The target was UBX domain-containing protein 4, possibly a single domain of it.

Target sequence: MGHHHHHHMSTVARIQFRLPDGSSFTNQFPSDAPLEEARQFAAQTVGNTYGNFSLATMFPRREFTKEDYKKKLLDLELAPSASVVLLPAG

Starting nanobody, numbered sequentially along the chain: QVQLQESGGGLVQAGGSLRLSCAASGSISSFNPITWYRQAPGKQREWVATMDSDGDEIYASSVEGRFTLSRDNAKNTVYLQMNSLKPEDTAVYYCNLPTSQGPYWGQGTQVTVSS

Predicted structure:
Amino acid sequence: MGHHHHHHMSTVARIQFRLPDGSSFTNQFPSDAPLEEARQFAAQTVGNTYGNFSLATMFPRREFTKEDYKKKLLDLELAPSASVVLLPAG
Amino acid sequence: QVQLQESGGGLVQAGGSLRLSCAASGSISSFNPITWYRQAPGKQREWVATMDSDGDEIYASSVEGRFTLSRDNAKNTVYLQMNSLKPEDTAVYYCNLPTSQGPYWGQGTQVTVSS
């Protein structure tokens, strides 16, 4: 039986991306995808609008660091669903 | 100015391997991050892998364990070793170097994986 600490309770992560202009969009990713995969999806969707943006959660507020982007969505507690905000560069 | 040139694409049987190169020319103080994307006909461009500013590697879940990044700083070149290729990996592969002047893109190299 799957007895990992994270238990594979979900195979997908549904992520809502909240933009600085108040709009949002949602996508599903494998729960074992790195956070960078989600960031790259968002970058494809918004183009160059926000530069080399970062991601953060809101409650609690946590801006993800460089080391976080190689961690799995499941390990960042972003599965089975979460909302993140895009924080523009500079 | 920076120019990027991808090479190493071709036709390969499923299960085979290819190594792509992304060579940068011009005035470049940092070769990182370098990011690989791919685009199959009729699909949106898809992120594949990134070598970040410290040289660490991050892979899309669809290629993790099969593709490996490496670099040769003396040649300003990043390599993408693609193993255990599947027909689903068929695409034009692009490298991208983001800079303060905007992103630089190569022209792409075709990878075709036959079953």

Nothing was measured in the laboratory, and every structure and outcome was computed.

The first mutant, with asparagine in place of Asp52 and phenylalanine in place of Tyr59 in CDR2, was expected to be a much weaker binder. The nanobody docked differently, trading a marginal contact between Asp52 and target Lys66 for one between Asn52 and target Gln40. Position 59 no longer grazed target Pro34.

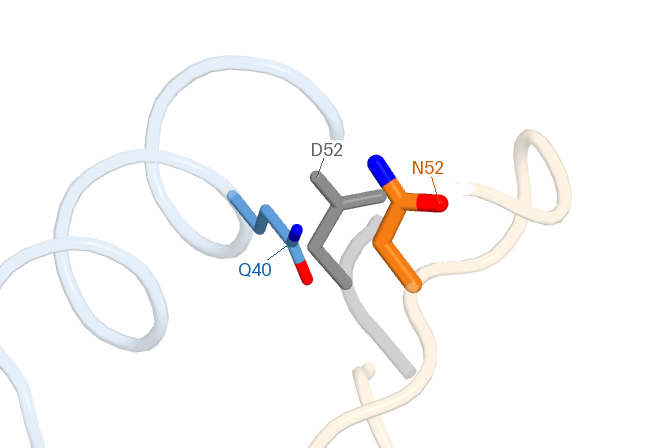
Asparagine in place of Asp52 near target Gln40, with the old binder laid onto the new pose (old side chain gray, new orange, target blue). The close-ups each come from a single predicted structure, whose polar contacts are dashed; the discussion ignores those that don't recur across predictions.

Leucine in place of Ser53 and threonine in place of Asp54, both in CDR2, gave a large predicted loss. Neither residue at position 53 held a steady contact, but Asp54 had formed a salt bridge with target Lys66. Neutral threonine could not replace it, which may explain why the pose shifted.

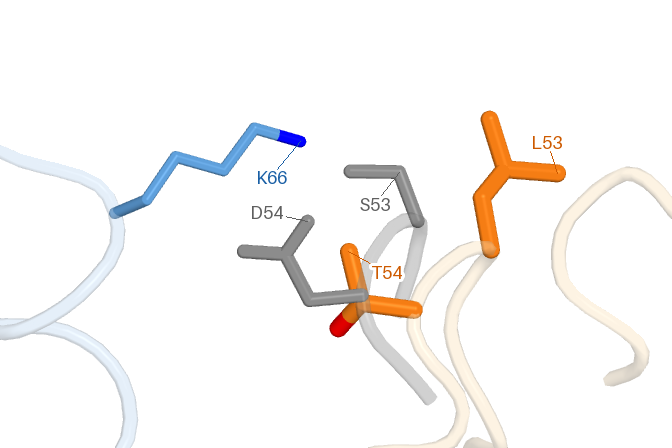
Leucine in place of Ser53 and threonine in place of Asp54, with target Lys66.

Serine in place of Thr50, tyrosine in place of Ile58 and arginine in place of Ser100 were together predicted to stabilize the complex, and this mutant became the parent sequence. Ser50 hydrogen-bonded to target Gln40, which threonine had only brushed. Tyr58 kept isoleucine's contacts with target Glu36 and Lys70 and exchanged Pro34 for Tyr69, a site that plausibly suits a broad ring. Arg100 in CDR3 found no steady partner, and framework Trp47 lost contact with target Pro34.

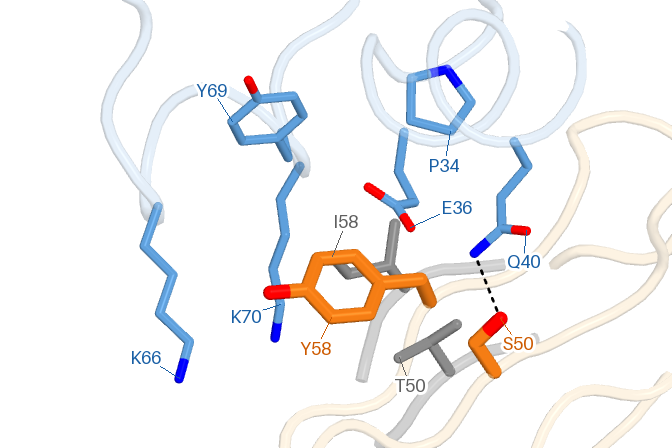
Serine in place of Thr50 and tyrosine in place of Ile58, with target Pro34, Glu36, Gln40, Lys66, Tyr69 and Lys70.

With glycine in place of Asp54, aspartate in place of Glu57 and glutamate in place of Tyr58, the nanobody was strongly disfavored by the calculation and could not be placed reliably. The mutations removed both a salt bridge to target Lys66 and the ring lying against target Glu36, Tyr69 and Lys70. Glu58 might also have been repelled by target Glu36.

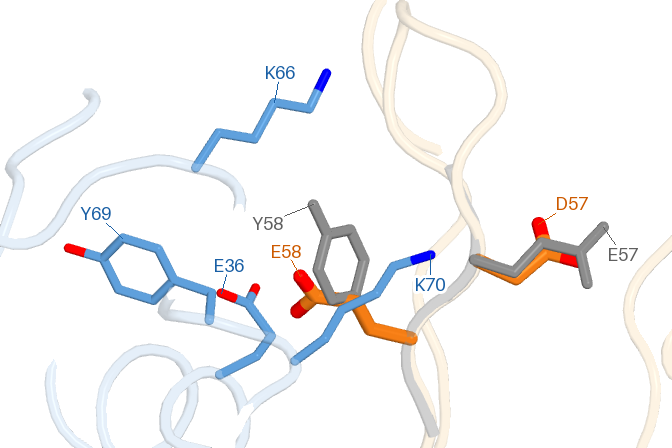
Aspartate in place of Glu57 and glutamate in place of Tyr58, laid onto the parent pose, with target Glu36, Lys66, Tyr69 and Lys70.

Tryptophan in place of both Asp52 and Asp56 was predicted to destabilize the complex severely, leaving no dependable pose. In the parent sequence both aspartates formed salt bridges with target Lys66, so lost charge pairing or added bulk could have been responsible.

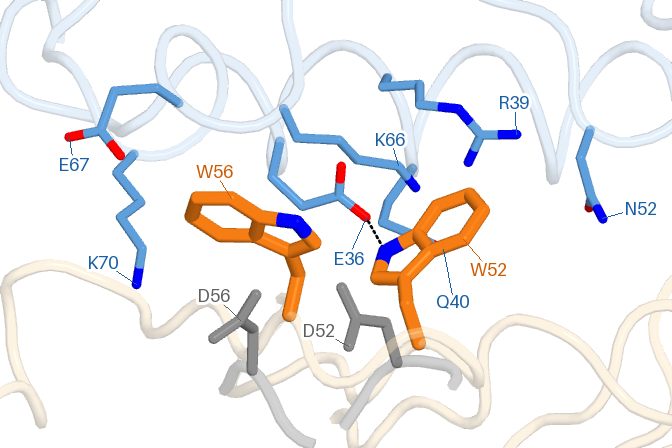
Tryptophan in place of Asp52 and Asp56, with target Glu36, Arg39, Gln40, Asn52, Lys66, Glu67 and Lys70.

Glutamine in place of Asp56, combined with leucine in place of Tyr59, produced a large predicted loss. Gln56 rested against target Lys70, apparently a poor exchange for aspartate's packing and salt bridge with target Lys66. Leu59, like tyrosine, only skimmed target Pro34.

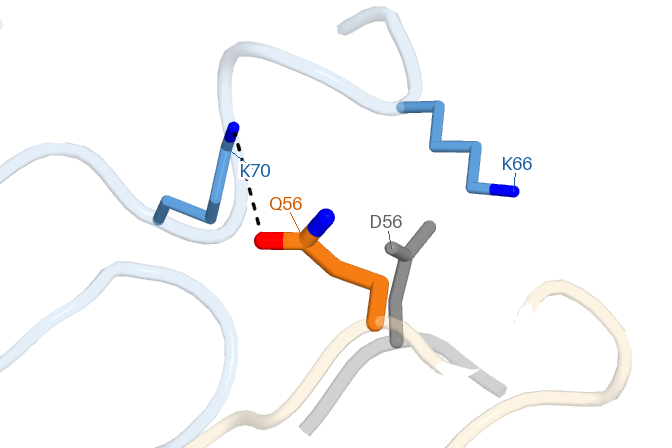
Glutamine in place of Asp56, with target Lys66 and Lys70.

A mutant carrying tryptophan in place of Asp56 and isoleucine in place of Pro98 was expected to be a stronger binder and became the parent sequence. Trp56 gave up the salt bridge but spread across target Lys66, Glu67 and Lys70, whose side-chain carbons can support an aromatic ring. In CDR3, Ile98 packed against target Ala43 and Asn48, where proline had made no steady contact. Binder Tyr37 and Ser50 gained hydrogen bonds to target Gln44 and Glu36, respectively, and Trp47 regained target Pro34, while Ser61 lost target Ala33 and Glu37. Tolerance of Trp56 here suggested that Trp52 had harmed the earlier double-tryptophan mutant.

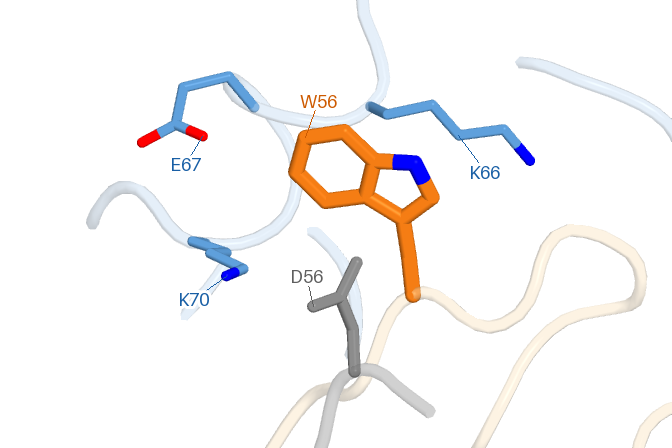
Tryptophan in place of Asp56, with target Lys66, Glu67 and Lys70.

Threonine in place of Pro33 and leucine in place of Thr35 in CDR1, along with glutamate in place of Asp52, were heavily disfavored by the calculation. Position 33 still lacked a steady contact, and Leu35 packed against target Gln40. The longer Glu52 paired with target Arg39 as well as Lys66 but approached the like charge of target Glu36. CDR3 also lost its hold on target Ala43 and Asn48, which may have outweighed the new contacts.

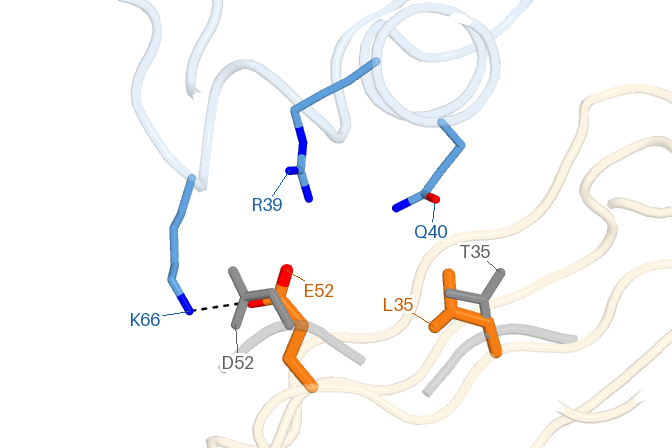
Leucine in place of Thr35 and glutamate in place of Asp52, with target Arg39, Gln40 and Lys66.

Asparagine in place of Ser53, arginine in place of Asn96 and methionine in place of Gln101 led to a large predicted loss and an uncertain pose. Ser53 and Gln101 had been peripheral, whereas Asn96 in CDR3 had hydrogen-bonded to target Gln44. Arginine may have been too long for that site.

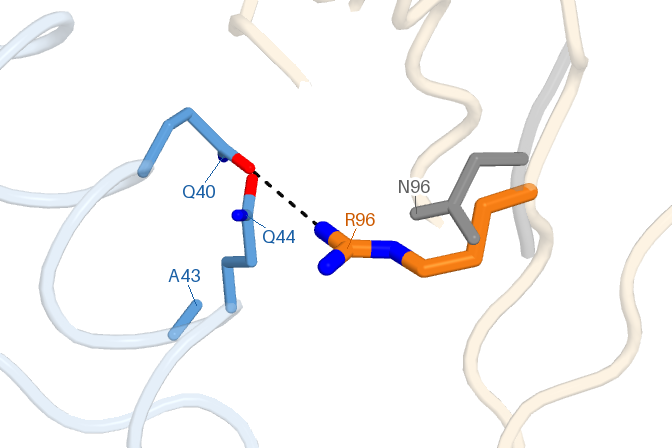
Arginine in place of Asn96, with target Gln40, Ala43 and Gln44.

Phenylalanine in place of both Trp56 and Tyr58 was predicted to destabilize the complex markedly. The smaller ring at position 56 no longer reached target Glu67. Phe58 kept its packing but, lacking a hydroxyl, lost tyrosine's hydrogen bond to the backbone of target Lys66. Framework contacts with target Gln44 and Asp32 also disappeared, suggesting that aromatic character alone was insufficient.

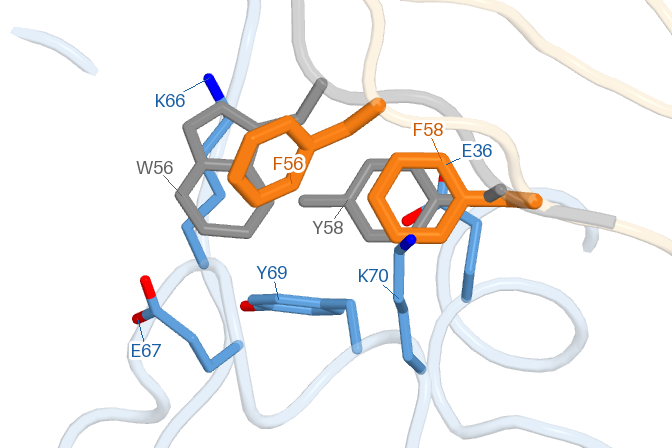
Phenylalanine in place of Trp56 and Tyr58, with target Glu36, Lys66, Glu67, Tyr69 and Lys70.

The mutant with leucine in place of Glu57 and arginine in place of Tyr59 was expected to bind far more weakly. The contacts did not explain this: the backbone of Leu57 gained a hydrogen bond to target Lys70, and position 59 still only grazed target Pro34.

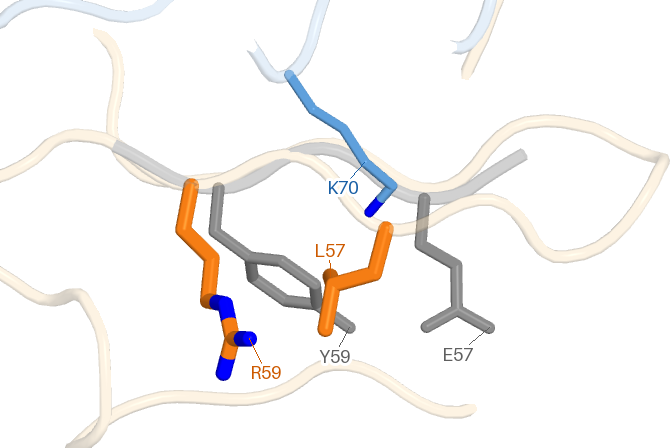
Leucine in place of Glu57 and arginine in place of Tyr59, with target Lys70.

Aspartate in place of Trp56, tyrosine in place of Ile98 and serine in place of Arg100 amounted to a predicted loss. Asp56 restored the salt bridge to target Lys66 but gave up target Glu67 and Lys70. Tyr98 lost isoleucine's packing, and Ser100 lacked the backbone hydrogen bond that Arg100 had by then formed with target Asn48. Framework contacts largely reverted to their earlier arrangement.

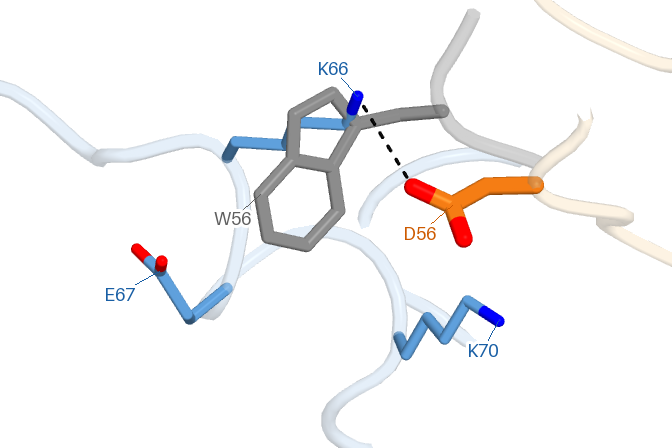
Aspartate in place of Trp56, with target Lys66, Glu67 and Lys70.

When aspartate in place of Trp56 was paired with valine in place of Tyr58, the predicted loss was large. Asp56 again bridged to target Lys66, while Val58 reached target Pro34 but lost target Tyr69 and the hydrogen bond to the Lys66 backbone. Removing both rings probably left this patch poorly covered.

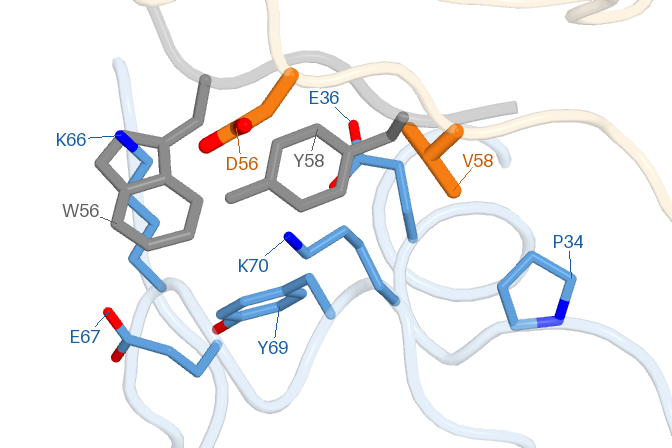
Aspartate in place of Trp56 and valine in place of Tyr58, with target Pro34, Glu36, Lys66, Glu67, Tyr69 and Lys70.

Tryptophan in place of Tyr59 and serine in place of Gly102 were disfavored by the calculation. Trp59 only brushed target Pro34 and Lys70, and position 102 remained at the fringe of target Asn48, so the contacts offered no clear cause.

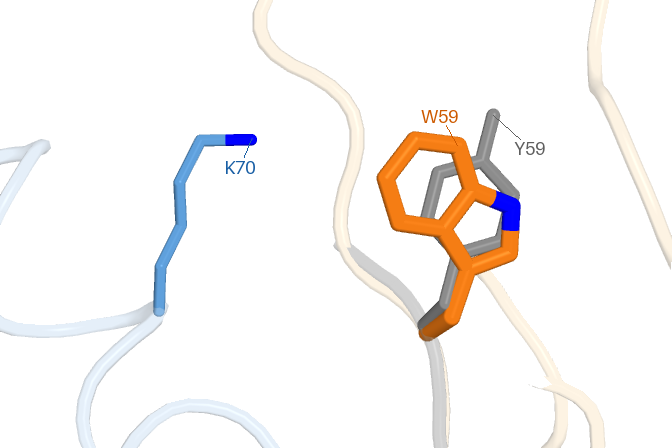
Tryptophan in place of Tyr59, with target Lys70.

Lysine in place of Ser50 and arginine in place of Asp54 were predicted to destabilize the complex greatly, and no reliable pose emerged. Lysine may not have fitted where serine hydrogen-bonded to target Glu36, and Arg54 put a positive charge where aspartate had paired with target Lys66.

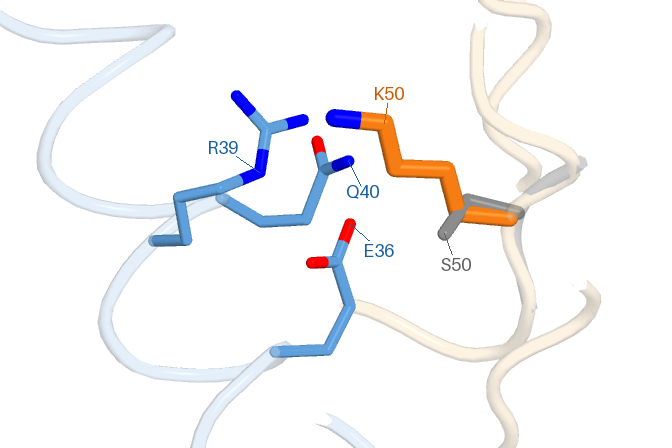
Lysine in place of Ser50, laid onto the parent pose, with target Glu36, Arg39 and Gln40.

Tyrosine in place of Glu57 and isoleucine in place of Pro103 yielded a predicted gain, and both were kept. Tyr57, like glutamate, made only glancing contact with target Lys70. Ile103 packed against target Gly47, which proline had not steadily touched, so a nonpolar side chain covering this exposed stretch of backbone was a plausible contributor.

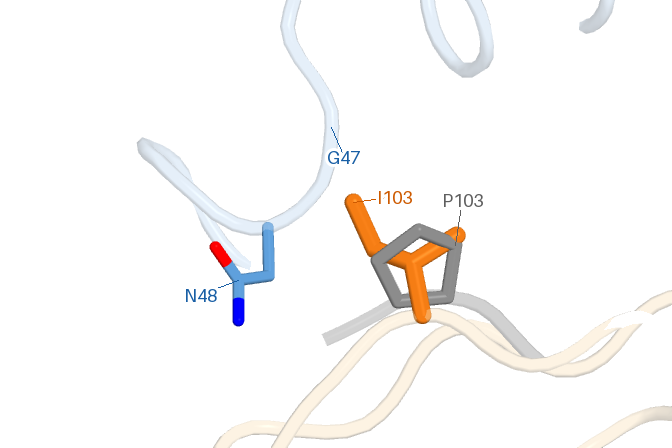
Isoleucine in place of Pro103, with target Gly47 and Asn48.

This mutant was the best overall, with a confidently modelled interface, and was expected to be a much stronger binder than the starting nanobody. It had acquired Ser50, Trp56, Tyr57, Tyr58, Ile98, Arg100 and Ile103.

Final sequence: QVQLQESGGGLVQAGGSLRLSCAASGSISSFNPITWYRQAPGKQREWVASMDSDGWYYYASSVEGRFTLSRDNAKNTVYLQMNSLKPEDTAVYYCNLITRQGIYWGQGTQVTVSS

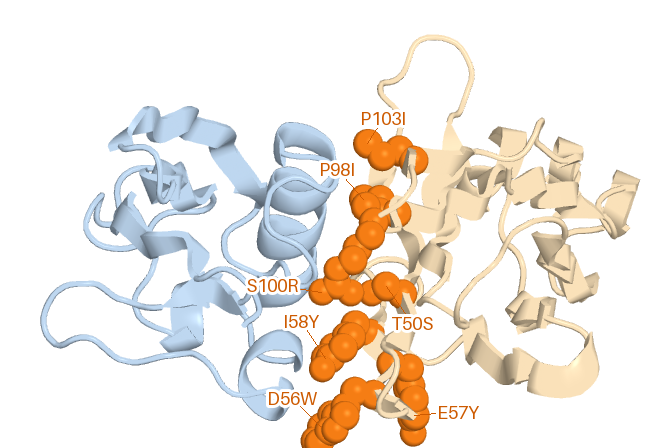
The final complex, with the target pale blue, the binder pale orange and side chains that differ from the start as orange spheres.

The predictions favored short acidic residues at binder positions 52 and 54 to pair with target Lys66, tryptophan at 56 across target Lys66, Glu67 and Lys70, and tyrosine at 58 to cover target Glu36, Tyr69 and Lys70 and hydrogen-bond to the Lys66 backbone. Small polar residues suited positions 50 and 96, facing target Glu36 and Gln44. Isoleucines at 98 and 103 covered target Ala43, Asn48 and Gly47, while the backbone at 99 and 100 hydrogen-bonded to Asn48. Framework Tyr37, Trp47 and Trp105 supported the interface along target Pro34, Glu36, Glu37, Gln40 and Gln44.

The calculations argued against replacing binder Asp52, Asp54 or Tyr59, putting long basic residues at 50 or 96, and shrinking the rings at 56 and 58. Because every mutant combined several mutations, these preferences for individual positions remained inferences.